User: How can a small protein grip a helical surface where greasy side chains and exposed glycines lie among charged and polar groups?

Reply: It has to cover the nonpolar patches without leaving buried polar groups unpartnered. That is the problem posed by this hemerythrin-like domain-containing protein from Rhodanobacter denitrificans. Every structure and binding effect discussed here is a computed prediction, with nothing measured.

User: The target is: MKLTALLRDQHVRMHRLLAEVQQLGIRKEAGRERLRQLRALIVEHLRHEDAEFYPALQRNAATQELAHTYANEMRQLSAEILGFFDTWQHGGDTLAFGRHYGRLLGLLNRRWAGEEIRLYPAYDQHCRRSDAA

The starting minibinder, 69 residues long, is: MSRSELLKKVKELAMRIIEKLKKMGEDAREWLENVKEFLETVKKYPPYASKEFLKRDIKMLKLIEEVVD

Structure prediction before any mutation:
């Protein structure tokens, strides 16, 4: 499987888990379990990006500026995402959770759209040849 | 739905969410900025953005709208 196909598949699975968390809520253990599953998937996703995806983009002159922008944002986003899970995985105030969760959805929505429309196609176009190592 | 109709739906949903977030005031500022940036990304979609991708955008926006409401 191509790296970008794997990353897109992980986005699909993350979308499903987000919907399940939202439907179940954090007052139910099943909802908190979905949060933990989502966290694990996001960590795996970020690990693939850090180890393979971003290094390849940064090595290529055609994509390095784009990669710089997204990599900087990713570092900030990763901290915010992991902080979200640390805050809520054991439950908490429903209203405060909803506000934080909605903000997280906005962040993920923006990030994933940019990745799938701009960043992943750039990788496929330029970096598979650049992966000659 | 056609790819064009799906894209129009994505834009309409994003704009509707933006209007709702504006009514929530300063507490929703960061959230509002993220959805606005998403809408700007949508305006730059290539003509061949897949229907599958657009359907996922719609699903995500519906999740966001449910939380806003």
């Amino acid at each position: 499987m191509k790296l970008t196909a794997l990353l897109r598949d992980q986005h699909v699975r993350m979308h499903r888990l987000l919907a399940e968390v939202q439907q179940l809520g954090i007052r139910k253990e099943a909802g908190r379990e979905r949060l933990r599953q989502l966290r694990a998937l996001i960590v795996e996703h970020l690990r693939h990006e850090d180890a393979e995806f971003y290094p390849a983009l940064q090595r290529n002159a055609a994509t390095q500026e784009l990669a710089h922008t997204y990599a900087n944002e990713m570092r900030q986003l990763s901290a915010e995402i992991l902080g979200f899970f640390d805050t809520w995985q054991h439950g908490g105030d429903t209203l405060a959770f909803g506000r934080h969760y909605g903000r997280l959805l906005g962040l993920l929505n923006r990030r994933w759209a940019g990745e799938e429309i701009r960043l992943y196609p750039a990788y496929d176009q330029h970096c598979r040849r650049s992966d000659a190592a | 739905m056609s790819r064009s109709e799906l894209l129009k739906k994505v834009k309409e949903l994003a704009m509707r969410i933006i209007e709702k977030l504006k009514k929530m005031g300063e507490d929703a500022r960061e959230w509002l900025e993220n959805v606005k940036e998403f809408l700007e990304t949508v305006k730059k979609y290539p003509p061949y953005a897949s229907k599958e991708f657009l359907k996922r955008d719609i699903k995500m926006l519906k999740l966001i709208e449910e939380v806003v409401d």

Each design makes replacements in the template, the best binder so far. What does E37F+F53I+M60I+L61D do?

Reply: The binder's helices 2 and 3 face the target. On helix 2, E37 forms a salt bridge with target R110. On helix 3, F53 covers target A113, E116 and I117, M60 nestles among H15, L18, L105, L108, N109 and W112, and L61 grazes N109. The design underperforms badly in silico, with no reliable binding mode. Losing a charge pair while reshaping two nonpolar contacts may be too much, but no single replacement can be blamed.

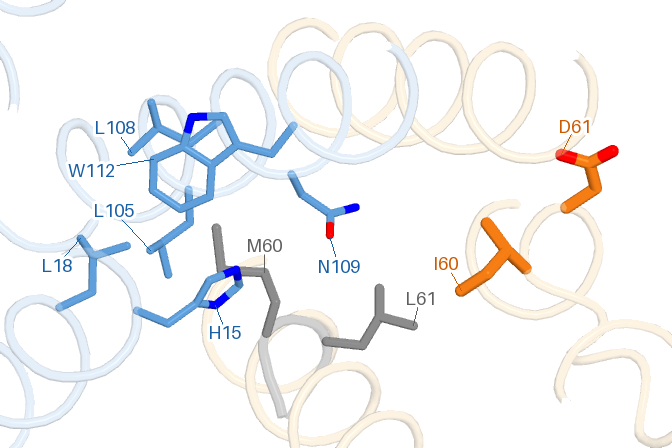
M60I and L61D overlaid on the template's pose near target H15, L105 and N109, with old side chains gray, new ones orange and target residues blue. In every panel, a dashed line is a polar contact in that particular model; a bond that most other predictions lack is treated as absent in the text.

User: What about D57N?

Reply: D57, on helix 3, only brushes target N109. The modelled interface improves greatly, making this the template. N57 hydrogen-bonds to N109, and binder Y45 gains a hydrogen bond to target R118, though D27 loses its salt bridge to target R99. A neutral amide can both donate and accept hydrogen bonds, and is probably easier to bury here than a carboxylate.

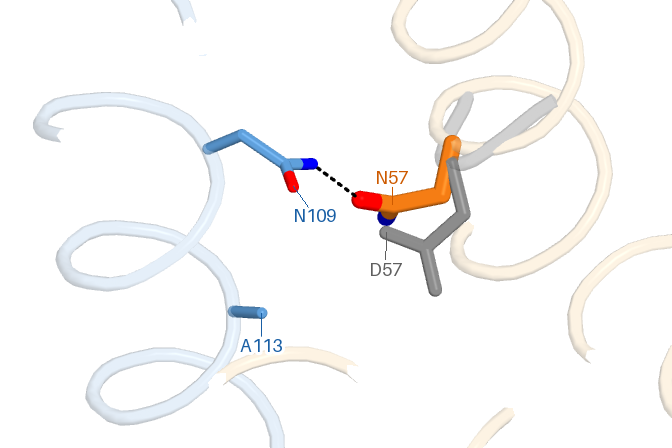
D57N beside target N109 and A113.

User: And K11I+R29K+T41L+E66K?

Reply: K11 and R29 have no lasting target contact, T41 on helix 2 touches target I117, and E66 on helix 3 hydrogen-bonds to Q22. The set is computed to be favorable and is carried forward. L41 lies against target G114, while K66 hardly reaches Q22. Leucine may cover the surface that glycine leaves open, although its contribution isn't isolated.

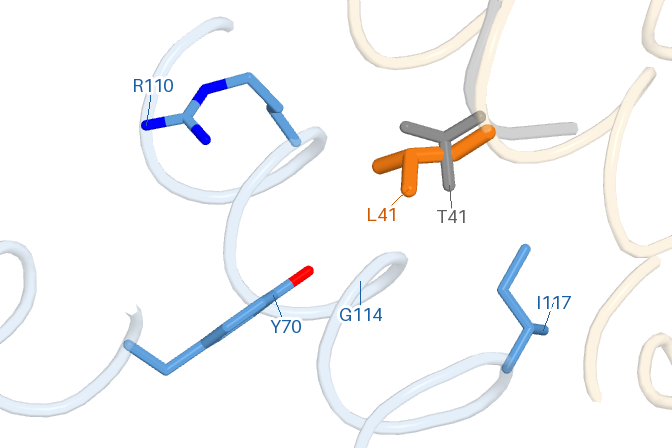
T41L near target R110, G114 and I117.

User: How does E19A+E30S+K66E compare?

Reply: E19 is away from the target, E30 on helix 2 sits near the like-charged target E80, and K66 skims Q22. The modelled interface is about level, so the template stays. S30 grazes target R103 and E66 regains its hydrogen bond to Q22, suggesting that neither this bond nor the repulsion matters much.

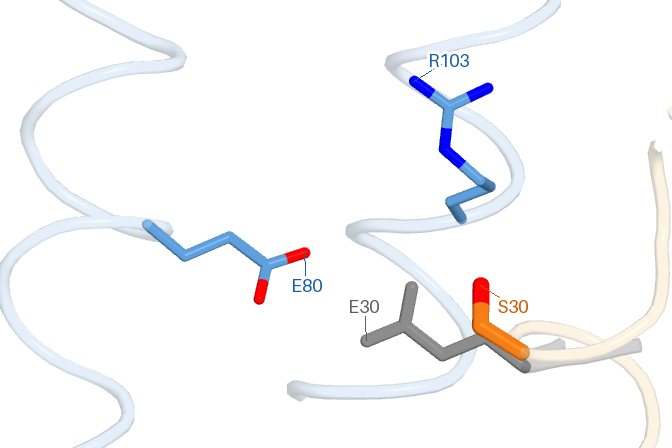
E30S near target E80 and R103.

User: What of E30A+F53Y+I64L?

Reply: E30 neighbors target E80, F53 covers A113, E116 and I117, and I64 on helix 3 rests against L105 and N109. The combination is computed to be neutral and isn't kept. A30 loses touch with the target, Y53 retains the ring's partners, and L64 still meets L105. Similar side chains seem to do similar jobs at 53 and 64.

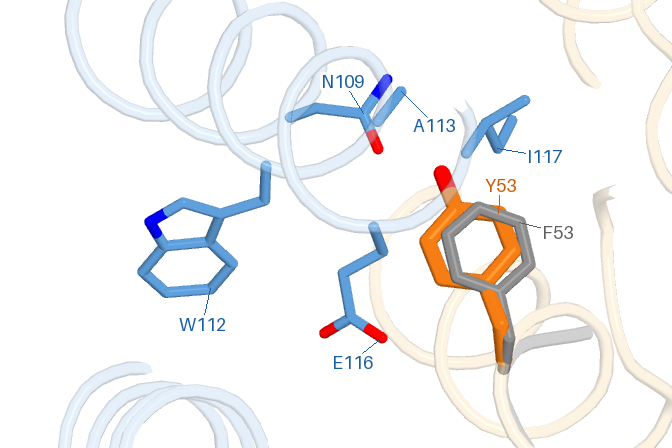
F53Y beside target A113, E116 and I117.

User: Suppose we take E37D+L41F+F53Y+R56H.

Reply: E37 pairs with target R110, L41 covers G114, and F53 spans A113, E116 and I117. R56, on helix 3, lies along V12 and H15 and forms a salt bridge with E116. The modelled interface deteriorates severely, leaving no trustworthy pose. Y53 is tolerated in the previous design, so suspicion falls on shortening both salt-bridging side chains or adding bulk at 41.

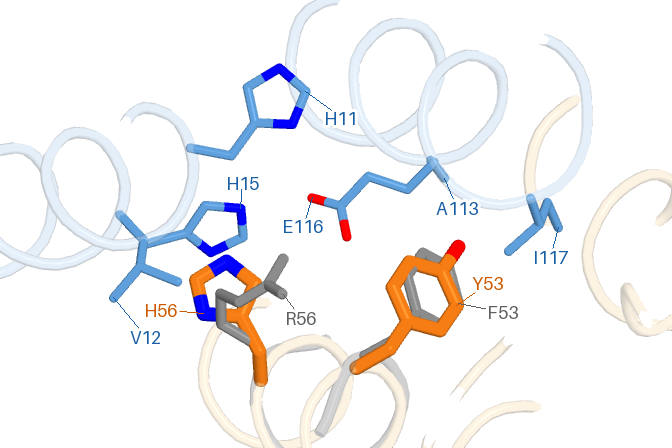
R56H and F53Y overlaid on the template's pose near target V12, H15, E116 and I117.

User: What happens with W31I+E52S+M60L?

Reply: W31, on helix 2, leans on target G102 and R103 and hydrogen-bonds to the G102 backbone. E52 has no steady partner, and M60 reaches H15, L18, L105 and N109. This design outperforms the template in silico and succeeds it. I31 keeps both neighbors without the hydrogen bond, L60 touches H15 and N109, and binder E30 gains a salt bridge to target R103. Smaller side chains may let the helices settle better, but the credit can't be divided.

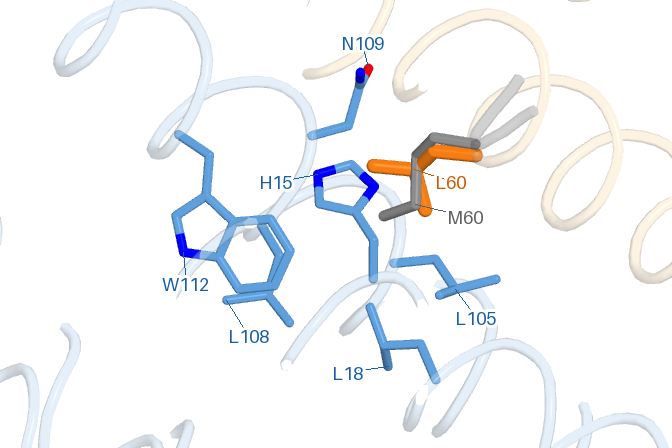
M60L among target H15, L18, L105 and N109.

User: And E30V+V42L+A49K+F53L?

Reply: E30 now pairs with target R103, V42 on helix 2 and A49 in the following loop graze I117, and F53 covers A113, E116 and I117. Performance in silico is essentially unchanged, as is the template. V30 still touches R103, L42 remains marginal, K49 has no steady contact, and L53 holds E116 and I117. An aromatic ring at 53 appears optional.

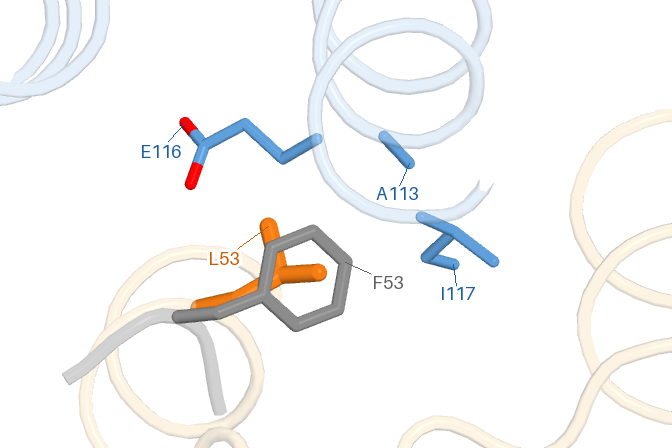
F53L beside target A113, E116 and I117.

User: What does E30S do alone?

Reply: E30 lies between an attraction to target R103 and a repulsion from E80. The replacement is computed to be neutral and is left out. S30 still touches R103, and losing both charge interactions may roughly cancel.

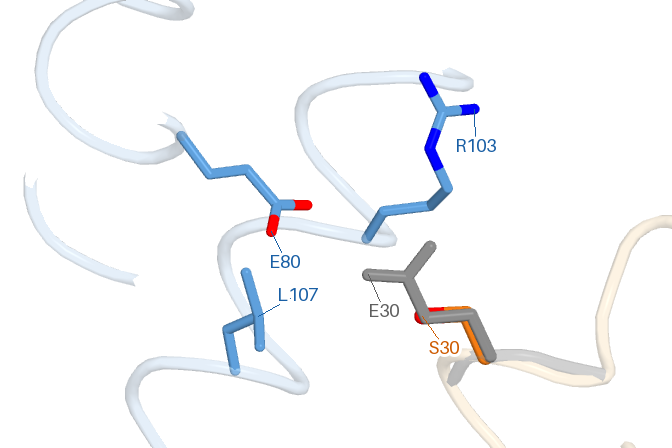
E30S near target E80, R103 and L107.

User: How about N34W+R56P+L60F+I64M?

Reply: N34, on helix 2, meets target G106 and L107 and hydrogen-bonds to R110. R56 pairs with E116, L60 touches H15 and N109, and I64 meets L105 and N109. The set is computed to be strongly unfavorable. W34 and F60 reach more target residues and M64 keeps its partners, but the hydrogen bond to R110 and the salt bridge to E116 disappear. Proline may also distort helix 3. Broader contact need not mean better predicted binding.

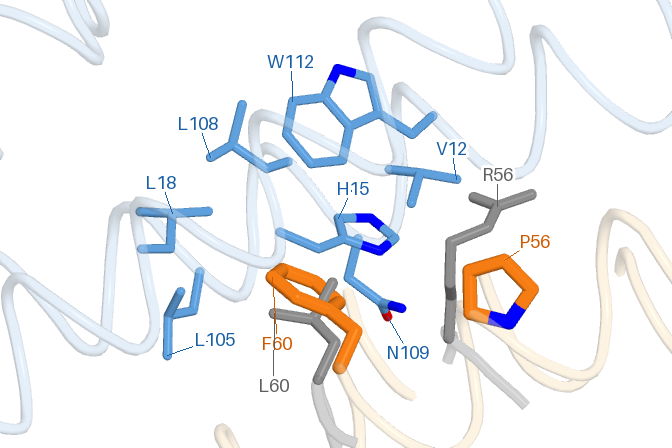
L60F and R56P near target V12, H15, L18 and L105.

User: And N34H+V42T+R56K?

Reply: N34 hydrogen-bonds to target R110, V42 brushes I117, and R56 bridges to E116. The design underperforms in silico and is dropped. H34 keeps its neighbors but lacks the hydrogen bond, T42 stays peripheral, and K56 preserves the salt bridge. The missing bond is a plausible cause, though not an isolated one.

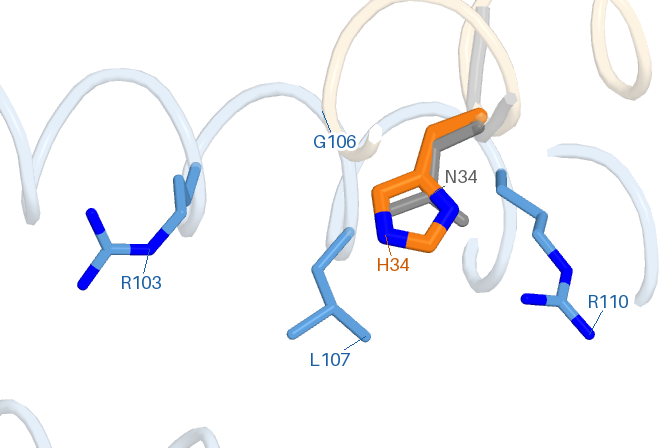
N34H beside target G106, L107 and R110.

User: What about I64R?

Reply: I64 sits against target L105 and N109. The modelled interface deteriorates sharply. R64 adds contact with G106 and a hydrogen bond to N109, while binder I31 loses target G102. Placing a long, charged side chain on a largely nonpolar patch probably costs more than the bond repays.

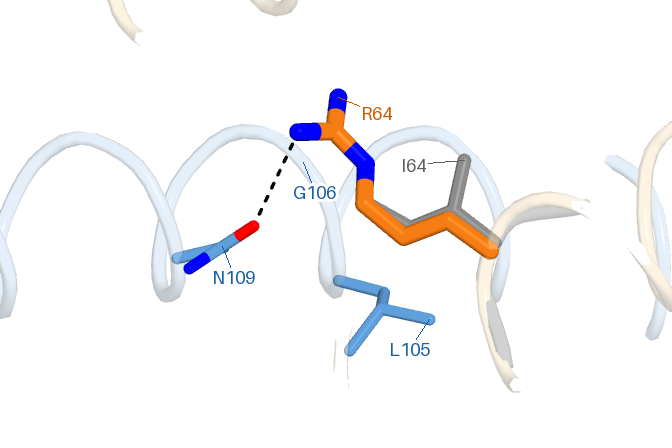
I64R near target L105, G106 and N109.

User: How does E30K fare?

Reply: E30 bridges to target R103, close to E80. Reversing its charge leaves the modelled interface about even, and the template stands. K30 finds no steady partner, which fits an exposed position that contributes little.

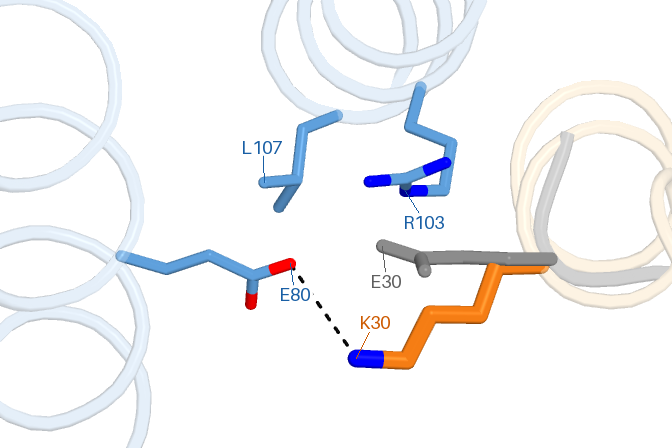
E30K near target E80, R103 and L107.

User: And L63I?

Reply: L63, on helix 3, contacts target A19 and Q22, with a backbone hydrogen bond to Q22. The design matches the template in silico without displacing it. I63 keeps both neighbors but loses the bond, so similar nonpolar bulk seems sufficient.

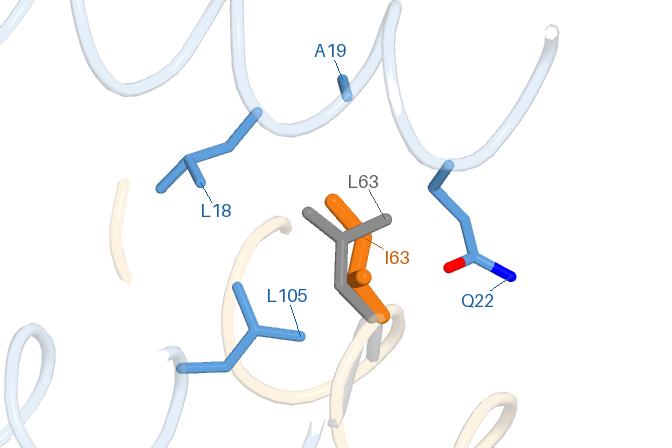
L63I beside target L18, A19, Q22 and L105.

User: What does F38Q+Y45E+Y48F+V67Y give?

Reply: F38, on helix 2, covers target N109 and A113. In the loop, Y45 touches I117 and hydrogen-bonds to R118, while Y48 rests on I117 and P121. V67, ending helix 3, meets G102. The set is computed to be neutral and isn't adopted. Q38 hydrogen-bonds to N109, E45 forms a salt bridge with R118, F48 keeps its partners, and Y67 spreads across Q22, G98, Y101, G102 and L105. Gains may be offset by the cost of stripping water from polar groups.

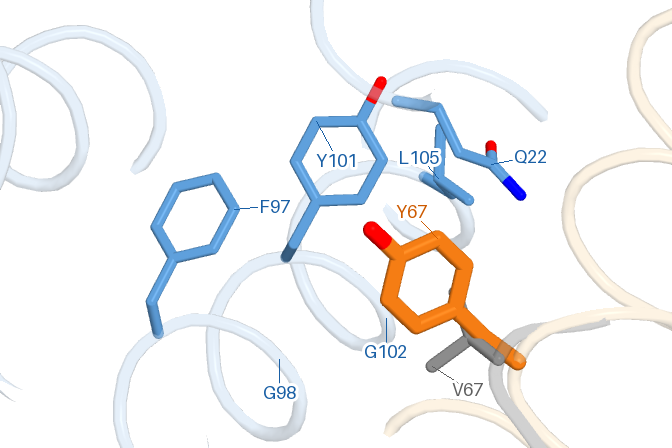
V67Y among target Q22, G98, Y101, G102 and L105.

User: What about I64N?

Reply: Again, I64 covers target L105 and N109. The design underperforms by a wide margin in silico. N64 retains only L105. Since arginine also does poorly and leucine is tolerated, this position probably needs a nonpolar side chain.

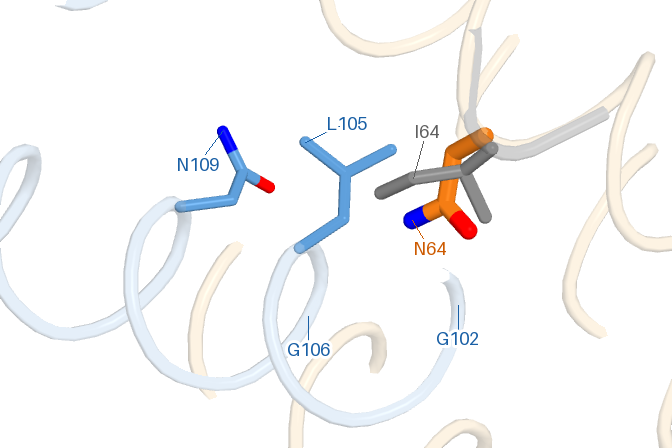
I64N near target L105, G106 and N109.

User: And I31N+Y48M+F53N?

Reply: I31 lies on target G102 and R103, Y48 on I117 and P121, and F53 on A113, E116 and I117. The modelled interface deteriorates, so the template remains. N31 hydrogen-bonds to the G102 backbone, M48 keeps its partners, and N53 touches only E116. Binder N57 also loses its hydrogen bond to target N109. Giving up nonpolar cover at 31 and 53 may be responsible.

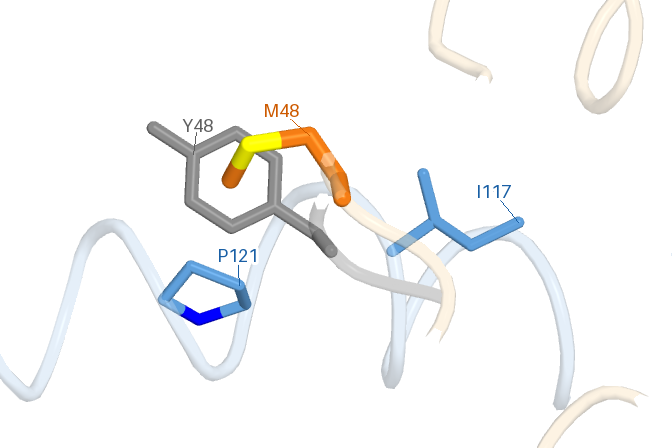
Y48M beside target I117 and P121.

User: What does L13A do?

Reply: L13, on helix 1, has no steady contact with the target. The replacement is computed to be favorable and joins the template. A13 makes no contact either, but binder L63 and V67 now reach target L105, while L63 leaves A19. The helices may shift slightly, though the contacts don't clearly explain the gain.

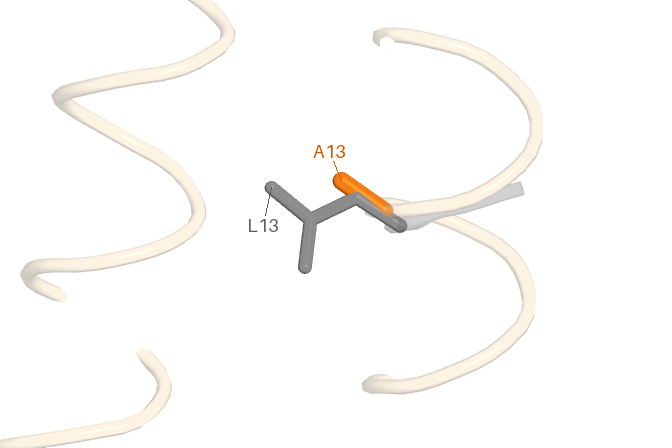
L13A, with no target residue close enough to be drawn.

User: How does E30A+F38M+Y48T compare?

Reply: E30 pairs with target R103, F38 covers N109 and A113, and Y48 rests on I117 and P121. The modelled interface deteriorates substantially, and the set is discarded. A30 still touches R103, M38 and T48 keep their partners, and T48 hydrogen-bonds to the I117 backbone. However, binder E37 loses its salt bridge to target R110. Position 30 is tolerant elsewhere, so removing the two rings is the likelier cause.

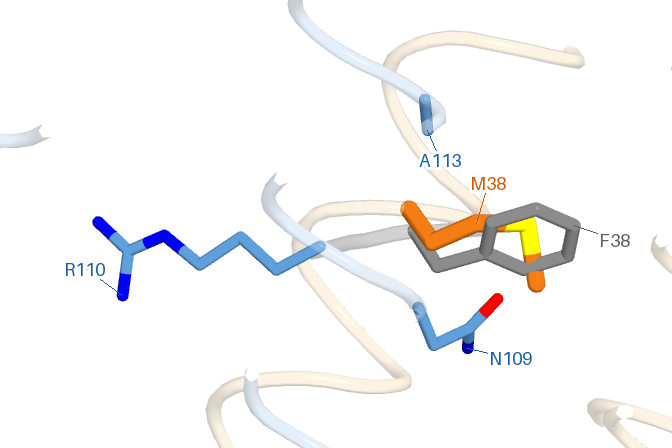
F38M near target N109, R110 and A113.

User: Which design is best overall?

Reply: It carries K11I+L13A+R29K+W31I+T41L+E52S+D57N+M60L+E66K, and it far outperforms the starting binder in silico, with a confidently predicted interface.

Its sequence is: MSRSELLKKVIEAAMRIIEKLKKMGEDAKEILENVKEFLELVKKYPPYASKSFLKRNIKLLKLIEKVVD

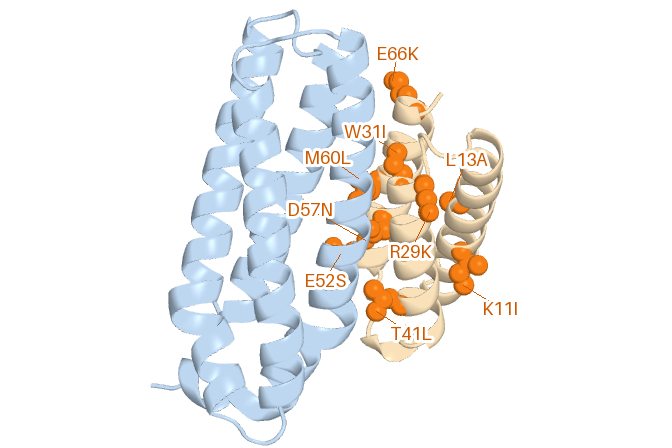
The whole final complex, with the target pale blue, the binder pale orange and side chains that differ from the start as orange spheres.

User: So what does this target want from a binder?

Reply: The predictions most clearly favor a neutral amide at binder position 57, bonded to target N109, and a branched nonpolar side chain at 64, against L105. They also favor alanine over leucine at 13, away from the interface.

Evidence from combined replacements supports aliphatic residues at 31, 41 and 60, facing target G102, G114 and H15 respectively, and a nonpolar or aromatic residue at 53, over I117. It also favors keeping binder N34 and E37 for target R110, R56 for target E116, and a ring at 48 against target P121. Position 30 accepts varied chemistry, and 63 takes leucine or isoleucine.

The predictions argue against aspartate at 57, charged or polar residues at 64, and probably proline within helix 3. Avoid trading nonpolar cover for an extra hydrogen bond without checking what else the interface loses.